Student: The target is a ferredoxin from Pseudomonadota: MAVLSEVKMQSNPPTLITDGAGVEALCQSCGVCCSTFRISFYWGETTAAEGGFVPVELTEQMNLYRSCMKGSSQSKPRCIALAGNLGESVTCTVYENRPSPCREYDVFDAQGELNPRCNQARAKHGFEPLNVRFVPKTTA

The starting binder is a nanobody, numbered sequentially rather than by an antibody scheme: EVQLVESGGGLVQTGDSLRLSCAASGSIESIHLLAWFRQAPGKQRELVARVTKKGTIGYADFAKVRFTISRDTAKQTVYLQMSSLRPEDTAVYYCAVFDHDDDYWGQGTQVTVSS

Folding the sequences together gives this model.
């Protein structure tokens, strides 16, 4: 009897994400970071300062130098700009004007591996981990 | 965690140029904004220039023409090139970084511009 015939040769392969539009769609199917982390940043990124772009009315000042997105600095955080249902379909109502923590967040590292904070946050909200990798399209 | 060391300050004459450097040590991967601030005697600390991790730059109005912020990501260093210096630029210049939760500040470097 060949017992080795029961050994799985591989686990489920990751879903491949190949471009920025794919990364955006992934995050729009999730949204948990916007309901997990405090979103704080230098207040000069808001429209209260010349050259700022984050709508100041959606922020609150934390100290002399920092503001945060309303809703993100509380025991059960949820950014005021997050619309929709976590784990299903979400949007950021100020996507083009996001503060730097959101704009500068790297969903995938240089090796194409998912930022571990994504699945750590998903676990806190009771969601299954994402099984994804970033593999940019090759131009022929 | 993050330590910042400014250098390049000194005593210069009106019209001179000066380049400030800010070397960061420690992990900067969570940092999303790096900035130069300055504080003249008896005044509040004010923004001079800022740059994001991905390279978006902003300046205070007084700095737009005369000052240039830049960074060398390989060296974890941020620069402030100051030109056409004036006595009113006399201040302690601070490097600052902002991550998700914390602000980090250097000890500052003195710039003195004599007439």
């Amino acid at each position: 009897m060949a017992v080795l015939s029961e050994v799985k040769m591989q686990s489920n392969p990751p879903t491949l994400i190949t471009d920025g539009a794919g990364v955006e769609a992934l995050c729009q199917s999730c949204g948990v970071c916007c309901s997990t982390f405090r979103i704080s940043f230098y207040w000069g990124e808001t429209t209260a300062a010349e050259g700022g772009f984050v709508p100041v009315e959606l922020t609150e000042q934390m100290n002399l130098y920092r503001s945060c997105m309303k809703g993100s600095s509380q025991s059960k955080p949820r950014c005021i700009a997050l619309a929709g249902n976590l784990g299903e379909s979400v949007t950021c109502t100020v996507y083009e004007n996001r503060p730097s923590p959101c704009r500068e967040y790297d969903v995938f590292d240089a090796q194409g591996e998912l930022n571990p904070r994504c699945n750590q946050a998903r676990a806190k909200h009771g969601f299954e981990p994402l099984n994804v990798r970033f593999v940019p399209k090759t131009t022929a | 965690e993050v330590q910042l060391v400014e250098s390049g300050g000194g005593l210069v004459q009106t019209g001179d140029s000066l380049r400030l450097s800010c070397a960061a040590s420690g992990s900067i991967e969570s940092i999303h904004l790096l900035a130069w601030f300055r504080q003249a005697p008896g005044k509040q600390r004010e923004l001079v220039a800022r740059v994001t991790k991905k390279g978006t730059i902003g300046y205070a109005d007084f700095a737009k023409v005369r000052f240039t912020i830049s960074r060398d990501t390989a060296k974890q260093t941020v620069y402030l090139q100051m030109s056409s210096l004036r006595p009113e630029d006399t201040a302690v210049y601070y490097c600052a970084v902002f991550d998700h939760d914390d602000d980090y500040w250097g000890q500052g470097t003195q710039v003195t511009v004599s007439s």

Where do they meet?

Tutor: Every structure and outcome here is computed, not measured. The binder's CDR1 lies against target Tyr42, Ser100 and Pro101, and CDR2 reaches acidic target Glu104 and Asp106. CDR3 runs along target Arg38, Ser40 and Arg66, while the framework covers target Tyr42 and Tyr65. Edits are always to the binder, and each variant is compared with the parent sequence, the best so far.

Student: Asp101 in CDR3 forms a salt bridge with target Arg38. Is Asp101Tyr predicted to help, hurt or be neutral?

Tutor: It hurts, and the model cannot place the binder reliably. Losing the charge pair may matter in this sequence.

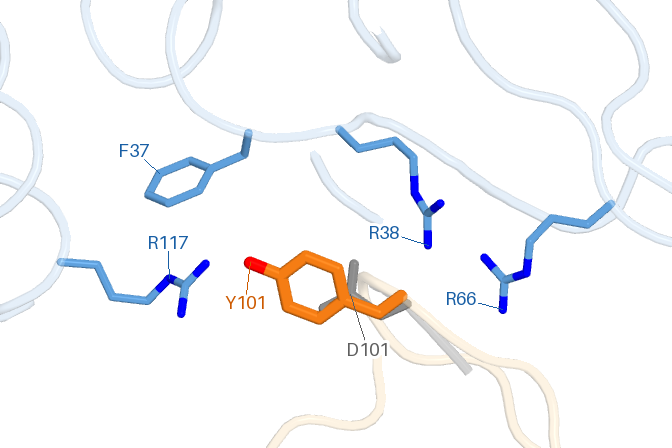
Asp101Tyr near target Arg38 and Arg66, with the old side chain gray, the new one orange and target residues blue. In every panel, a dashed line is a polar contact in that particular model; the description keeps to bonds found in a majority of the models.

Student: Lys54 in CDR2 packs against target Glu104, bonds to it through the backbone and pairs with target Asp106. Is Lys54His modelled as better, worse or a tie?

Tutor: Far better, so it becomes the parent sequence. His54 keeps the Glu104 contacts and replaces the salt bridge with side-chain hydrogen bonds to both acids. A compact ring probably bridges them better than a flexible lysine.

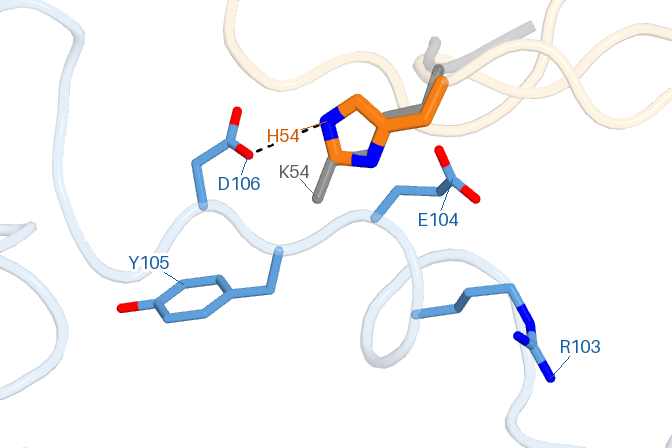
Lys54His beside target Glu104 and Asp106.

Student: His100 in CDR3 hydrogen-bonds to target Arg38's backbone, and its own backbone bonds to target Ser40 and Arg66. What is the predicted verdict on His100Ile: help, hindrance or neither?

Tutor: Neither, so His100 stays. Isoleucine keeps the Ser40 and Arg66 bonds and trades the Arg38 bond for packing on target Pro101, apparently an even exchange.

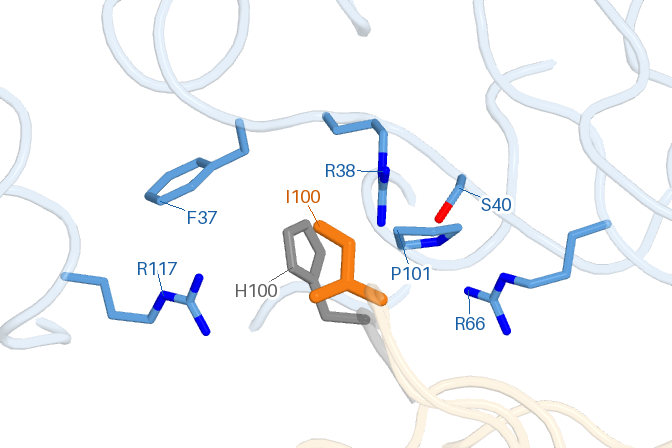
His100Ile among target Arg38, Ser40, Arg66 and Pro101.

Student: His32 in CDR1 rests on target Ser100 and Pro101. Would the predictions label His32Ser beneficial, detrimental or neutral?

Tutor: Strongly detrimental, with no dependable pose. Serine is probably too small to cover this end of the target helix.

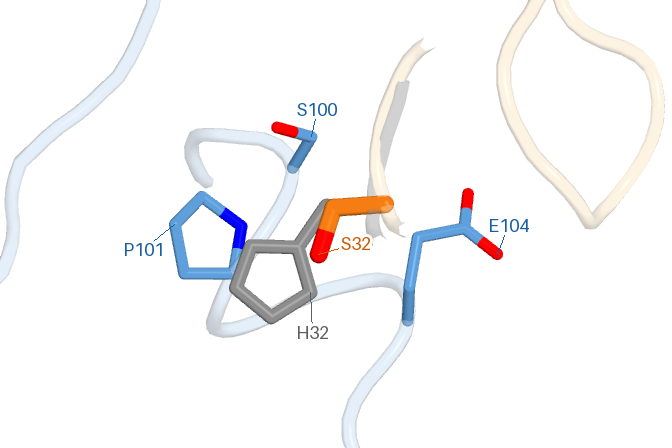
His32Ser near target Ser100 and Pro101.

Student: How do the predictions rate His32Leu, at that same contact?

Tutor: Neutral, and it is not kept. Leucine packs on target Pro101 alone. Binder His100 gains contact with that proline, while binder Lys53 loses its backbone bond to target Glu104. Bulk seems to matter more than polarity here.

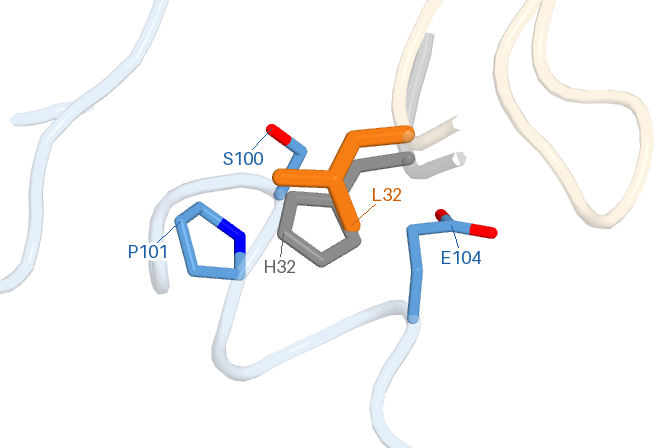
His32Leu near target Ser100 and Pro101.

Student: Leu33 in CDR1 packs against target Tyr42, and Asp102 in CDR3 makes a backbone bond to target Arg66. Is Leu33Lys with Asp102Tyr expected to be better, worse or tied?

Tutor: Far worse, and the binder's placement becomes uncertain. A charge in a hydrophobic contact could be costly, but this variant cannot separate the two edits.

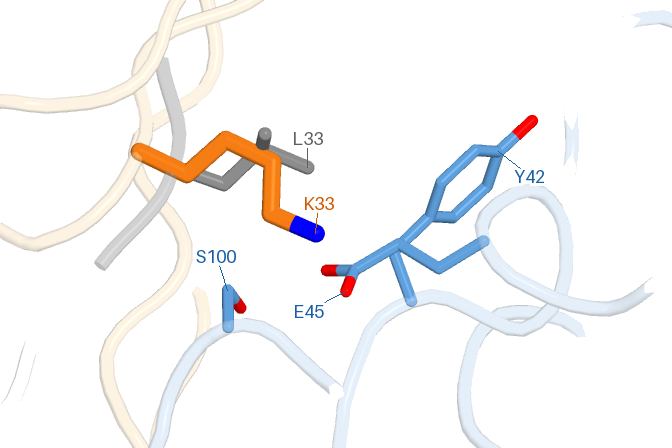
Leu33Lys, overlaid on the parent's pose, near target Tyr42 and Glu45.

Student: Leu33Phe offers target Tyr42 a ring in place of leucine. An expected help or hindrance, or neither?

Tutor: A large hindrance. Phe33 still meets Tyr42, but other contacts go: binder His32 with target Ser100, binder Arg50 with target Gly51, and binder Lys53's packing on target Glu104. The larger ring may wedge the surfaces apart.

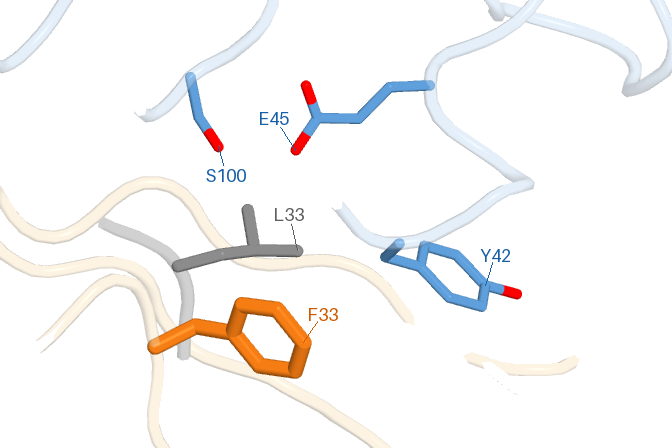
Leu33Phe beside target Tyr42 and Ser100.

Student: In CDR2, Thr52 and Lys53 both bond to and pack against target Glu104, and Lys53 pairs with target Asp106. Which predicted label fits Thr52Tyr with Lys53Asn?

Tutor: Detrimental. Tyr52 reaches target Glu45 and Ser100 instead, while Asn53 only grazes Glu104, and binder His54 loses a hydrogen bond to it. New contacts elsewhere seemingly cannot offset the looser hold on the acidic patch, though neither edit can be blamed individually.

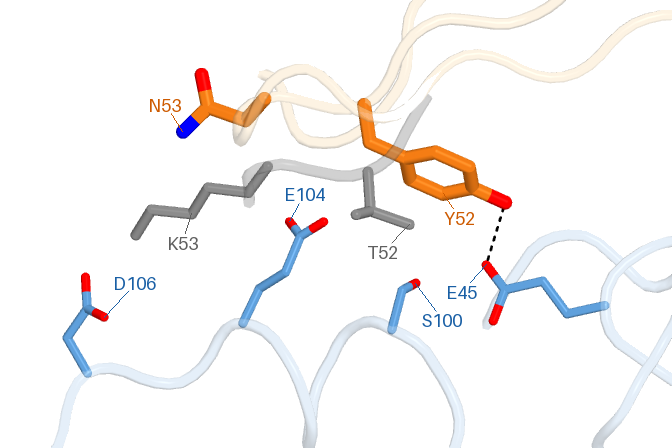
Thr52Tyr and Lys53Asn near target Glu45, Ser100, Glu104 and Asp106.

Student: His54 bonds to target Glu104 and Asp106. Does His54Ser help or hurt in the model, or is it neutral?

Tutor: It hurts badly. Serine still bonds to Glu104 but loses the packing there and the Asp106 bond. It is probably too short to span both acids.

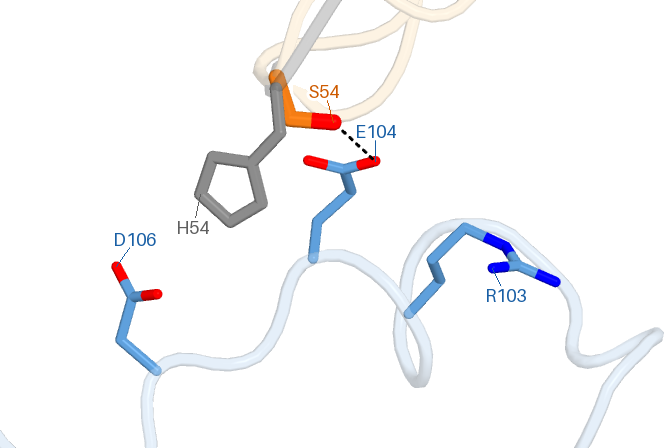
His54Ser beside target Glu104 and Asp106.

Student: Phe98 in CDR3 lies against target Tyr42 and Tyr65. Is Phe98Ile predicted better, worse or level?

Tutor: Far worse, without a trustworthy pose. A branched side chain probably cannot replace a flat ring against these tyrosines.

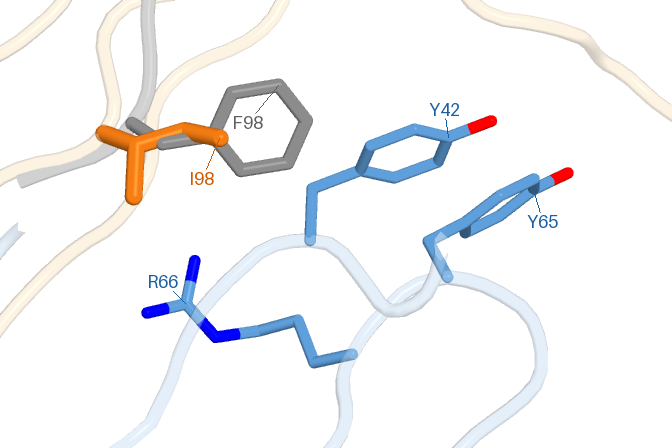
Phe98Ile near target Tyr42 and Tyr65.

Student: Arg50 in CDR2 hydrogen-bonds to target Gly51's backbone. What is the computed verdict on Arg50Val?

Tutor: A major hindrance, and no clear binding arrangement emerges. Valine is short and has no side-chain donor, so that bond is presumably lost.

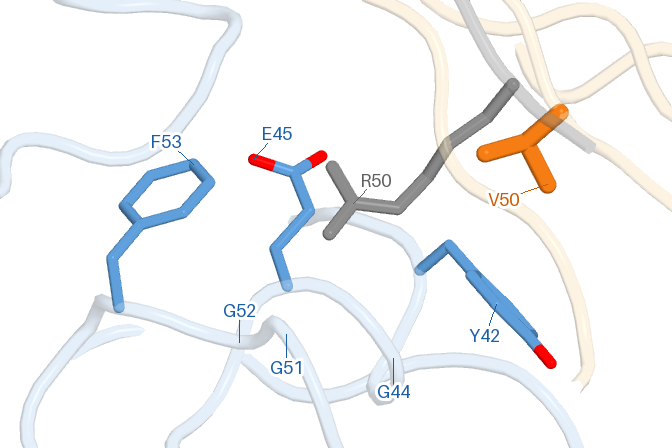
Arg50Val near target Tyr42 and Gly51.

Student: Arg50Phe puts a larger side chain than valine at that Gly51 contact. Is it modelled as beneficial, detrimental or neutral?

Tutor: Strongly detrimental, again with an unreliable pose. Bulk alone apparently cannot replace arginine's hydrogen bonding.

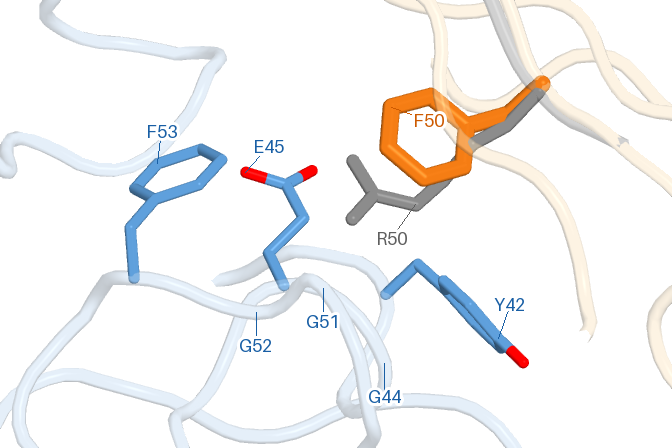
Arg50Phe, overlaid on the parent's pose, near target Tyr42 and Gly51.

Student: Asp99 in CDR3 bonds to target Arg66 through its backbone. How does Asp99Leu rate in the predictions?

Tutor: Neutral, so Asp99 remains. Leucine makes the same backbone bond, suggesting that the charge contributes little.

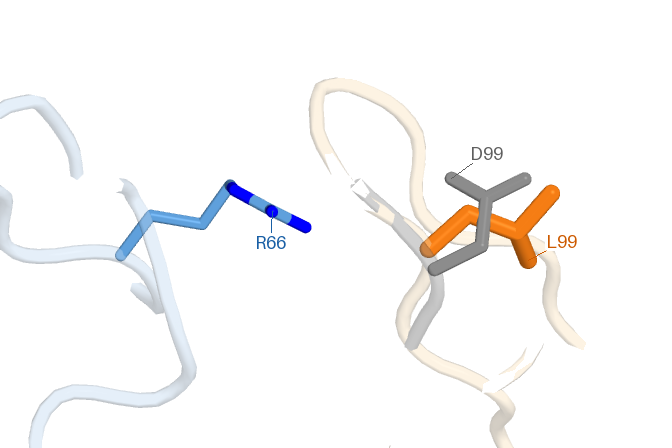
Asp99Leu beside target Arg66.

Student: His100 still bonds to target Arg38, Ser40 and Arg66. Is His100Asn computed to be better, worse or a tie?

Tutor: Better, and it is the new parent sequence. Asparagine keeps the backbone bonds to Ser40 and Arg66 but drops the Arg38 bond. The contacts don't explain the gain.

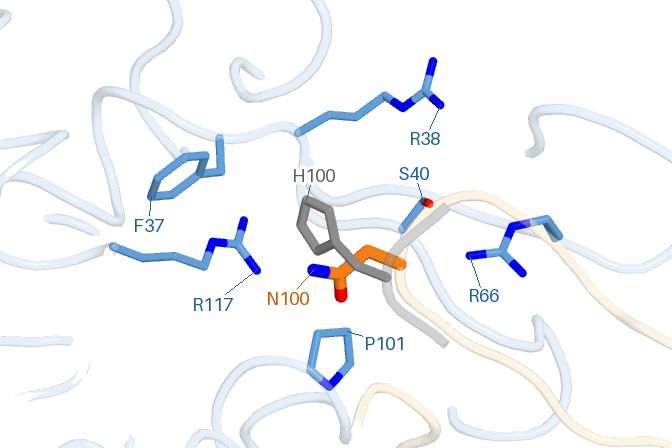
His100Asn among target Arg38, Ser40 and Arg66.

Student: Leu33Arg changes the leucine against target Tyr42. Is that a predicted help, a hindrance or neither?

Tutor: A severe hindrance, leaving the pose unresolved. Together with the phenylalanine result, this suggests a snug hydrophobic spot with little room for anything larger.

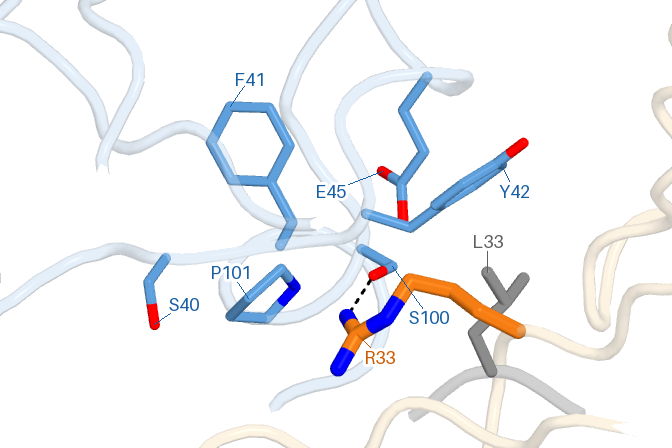
Leu33Arg near target Tyr42 and Glu45.

Student: Asn100 makes backbone bonds to target Ser40 and Arg66, and Asp101 pairs with target Arg38. What label do the predictions give Asn100Ile with Asp101Tyr?

Tutor: Beneficial, and both enter the parent sequence. Ile100 keeps those bonds and packs against target Phe37, Arg38, Ile39 and Pro101. Tyr101 lies against Arg38 and bonds to it through the backbone. Separately, in earlier parents, isoleucine tied and tyrosine hurt. They may settle the loop together, although the intervening Lys54His could also matter for the tyrosine.

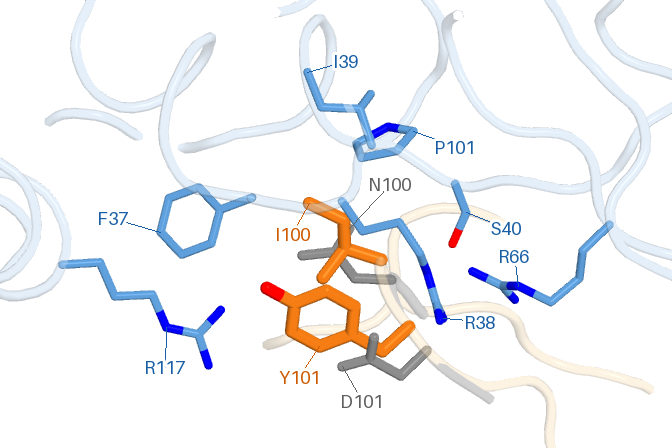
Asn100Ile and Asp101Tyr among target Phe37, Arg38, Ile39 and Pro101.

Student: Arg50 now bonds to the backbones of target Gly44 and Gly51. Is Arg50Gln expected to help, hurt or be neutral?

Tutor: It hurts greatly, and the model finds no convincing placement. Glutamine can donate hydrogen bonds, so arginine's reach, charge or multiple donors probably matter too.

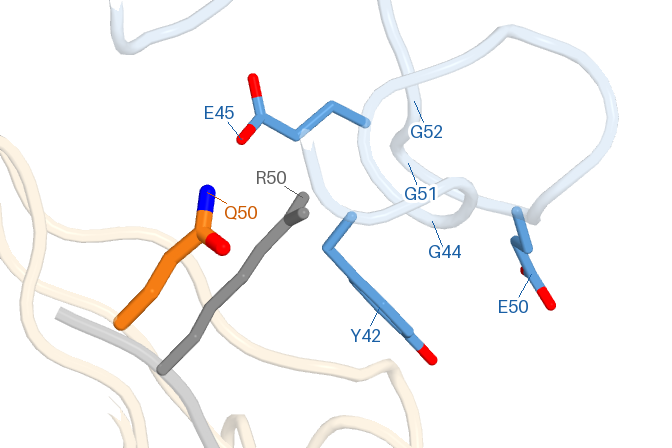
Arg50Gln near target Gly44 and Gly51.

Student: Asp99 still has its backbone bond to target Arg66. Is Asp99Gly predicted better, worse or tied?

Tutor: Far worse. That bond survives, and binder Tyr101 gains one to target Arg117. However, binder Arg50 loses its bond to target Gly44, binder Lys53 its backbone bond to target Glu104, and binder Ile100 its packing on target Phe37. Since leucine was tolerated, glycine's flexibility may be unsettling the loop.

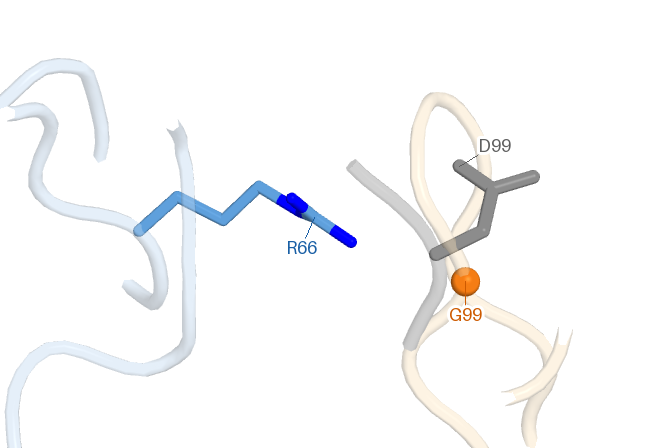
Asp99Gly beside target Arg66.

Student: Which design comes out best overall?

Tutor: The one carrying Lys54His, His100Ile and Asp101Tyr relative to the start. It is predicted to bind far better, with a confidently modelled interface. Its sequence is: EVQLVESGGGLVQTGDSLRLSCAASGSIESIHLLAWFRQAPGKQRELVARVTKHGTIGYADFAKVRFTISRDTAKQTVYLQMSSLRPEDTAVYYCAVFDIYDDYWGQGTQVTVSS

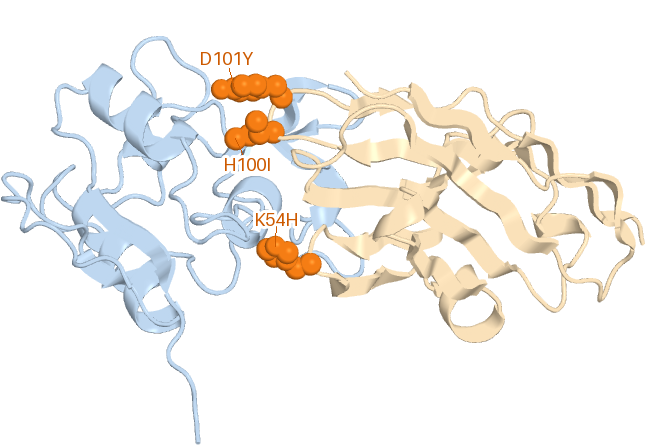
The final complex, with the target pale blue, the binder pale orange and the changed side chains as orange spheres.

Student: What does this target want from a binder?

Tutor: Around target Tyr42, the predictions favor binder Leu33 and aromatic Phe98, with binder Arg50 reaching the nearby glycine backbones. Target Pro101 suits a side chain the size of histidine or leucine at binder position 32. Target Glu104 and Asp106 are best met by binder Thr52, Lys53 and His54, which supply hydrogen bonds and a positive charge. CDR3 should keep its backbone bonds to target Ser40 and Arg66, with Ile100 and Tyr101 together covering the region around target Arg38.

The predictions argue against serine at binder positions 32 and 54, larger or positively charged residues at 33, isoleucine at 98, glycine at 99, and replacing Arg50.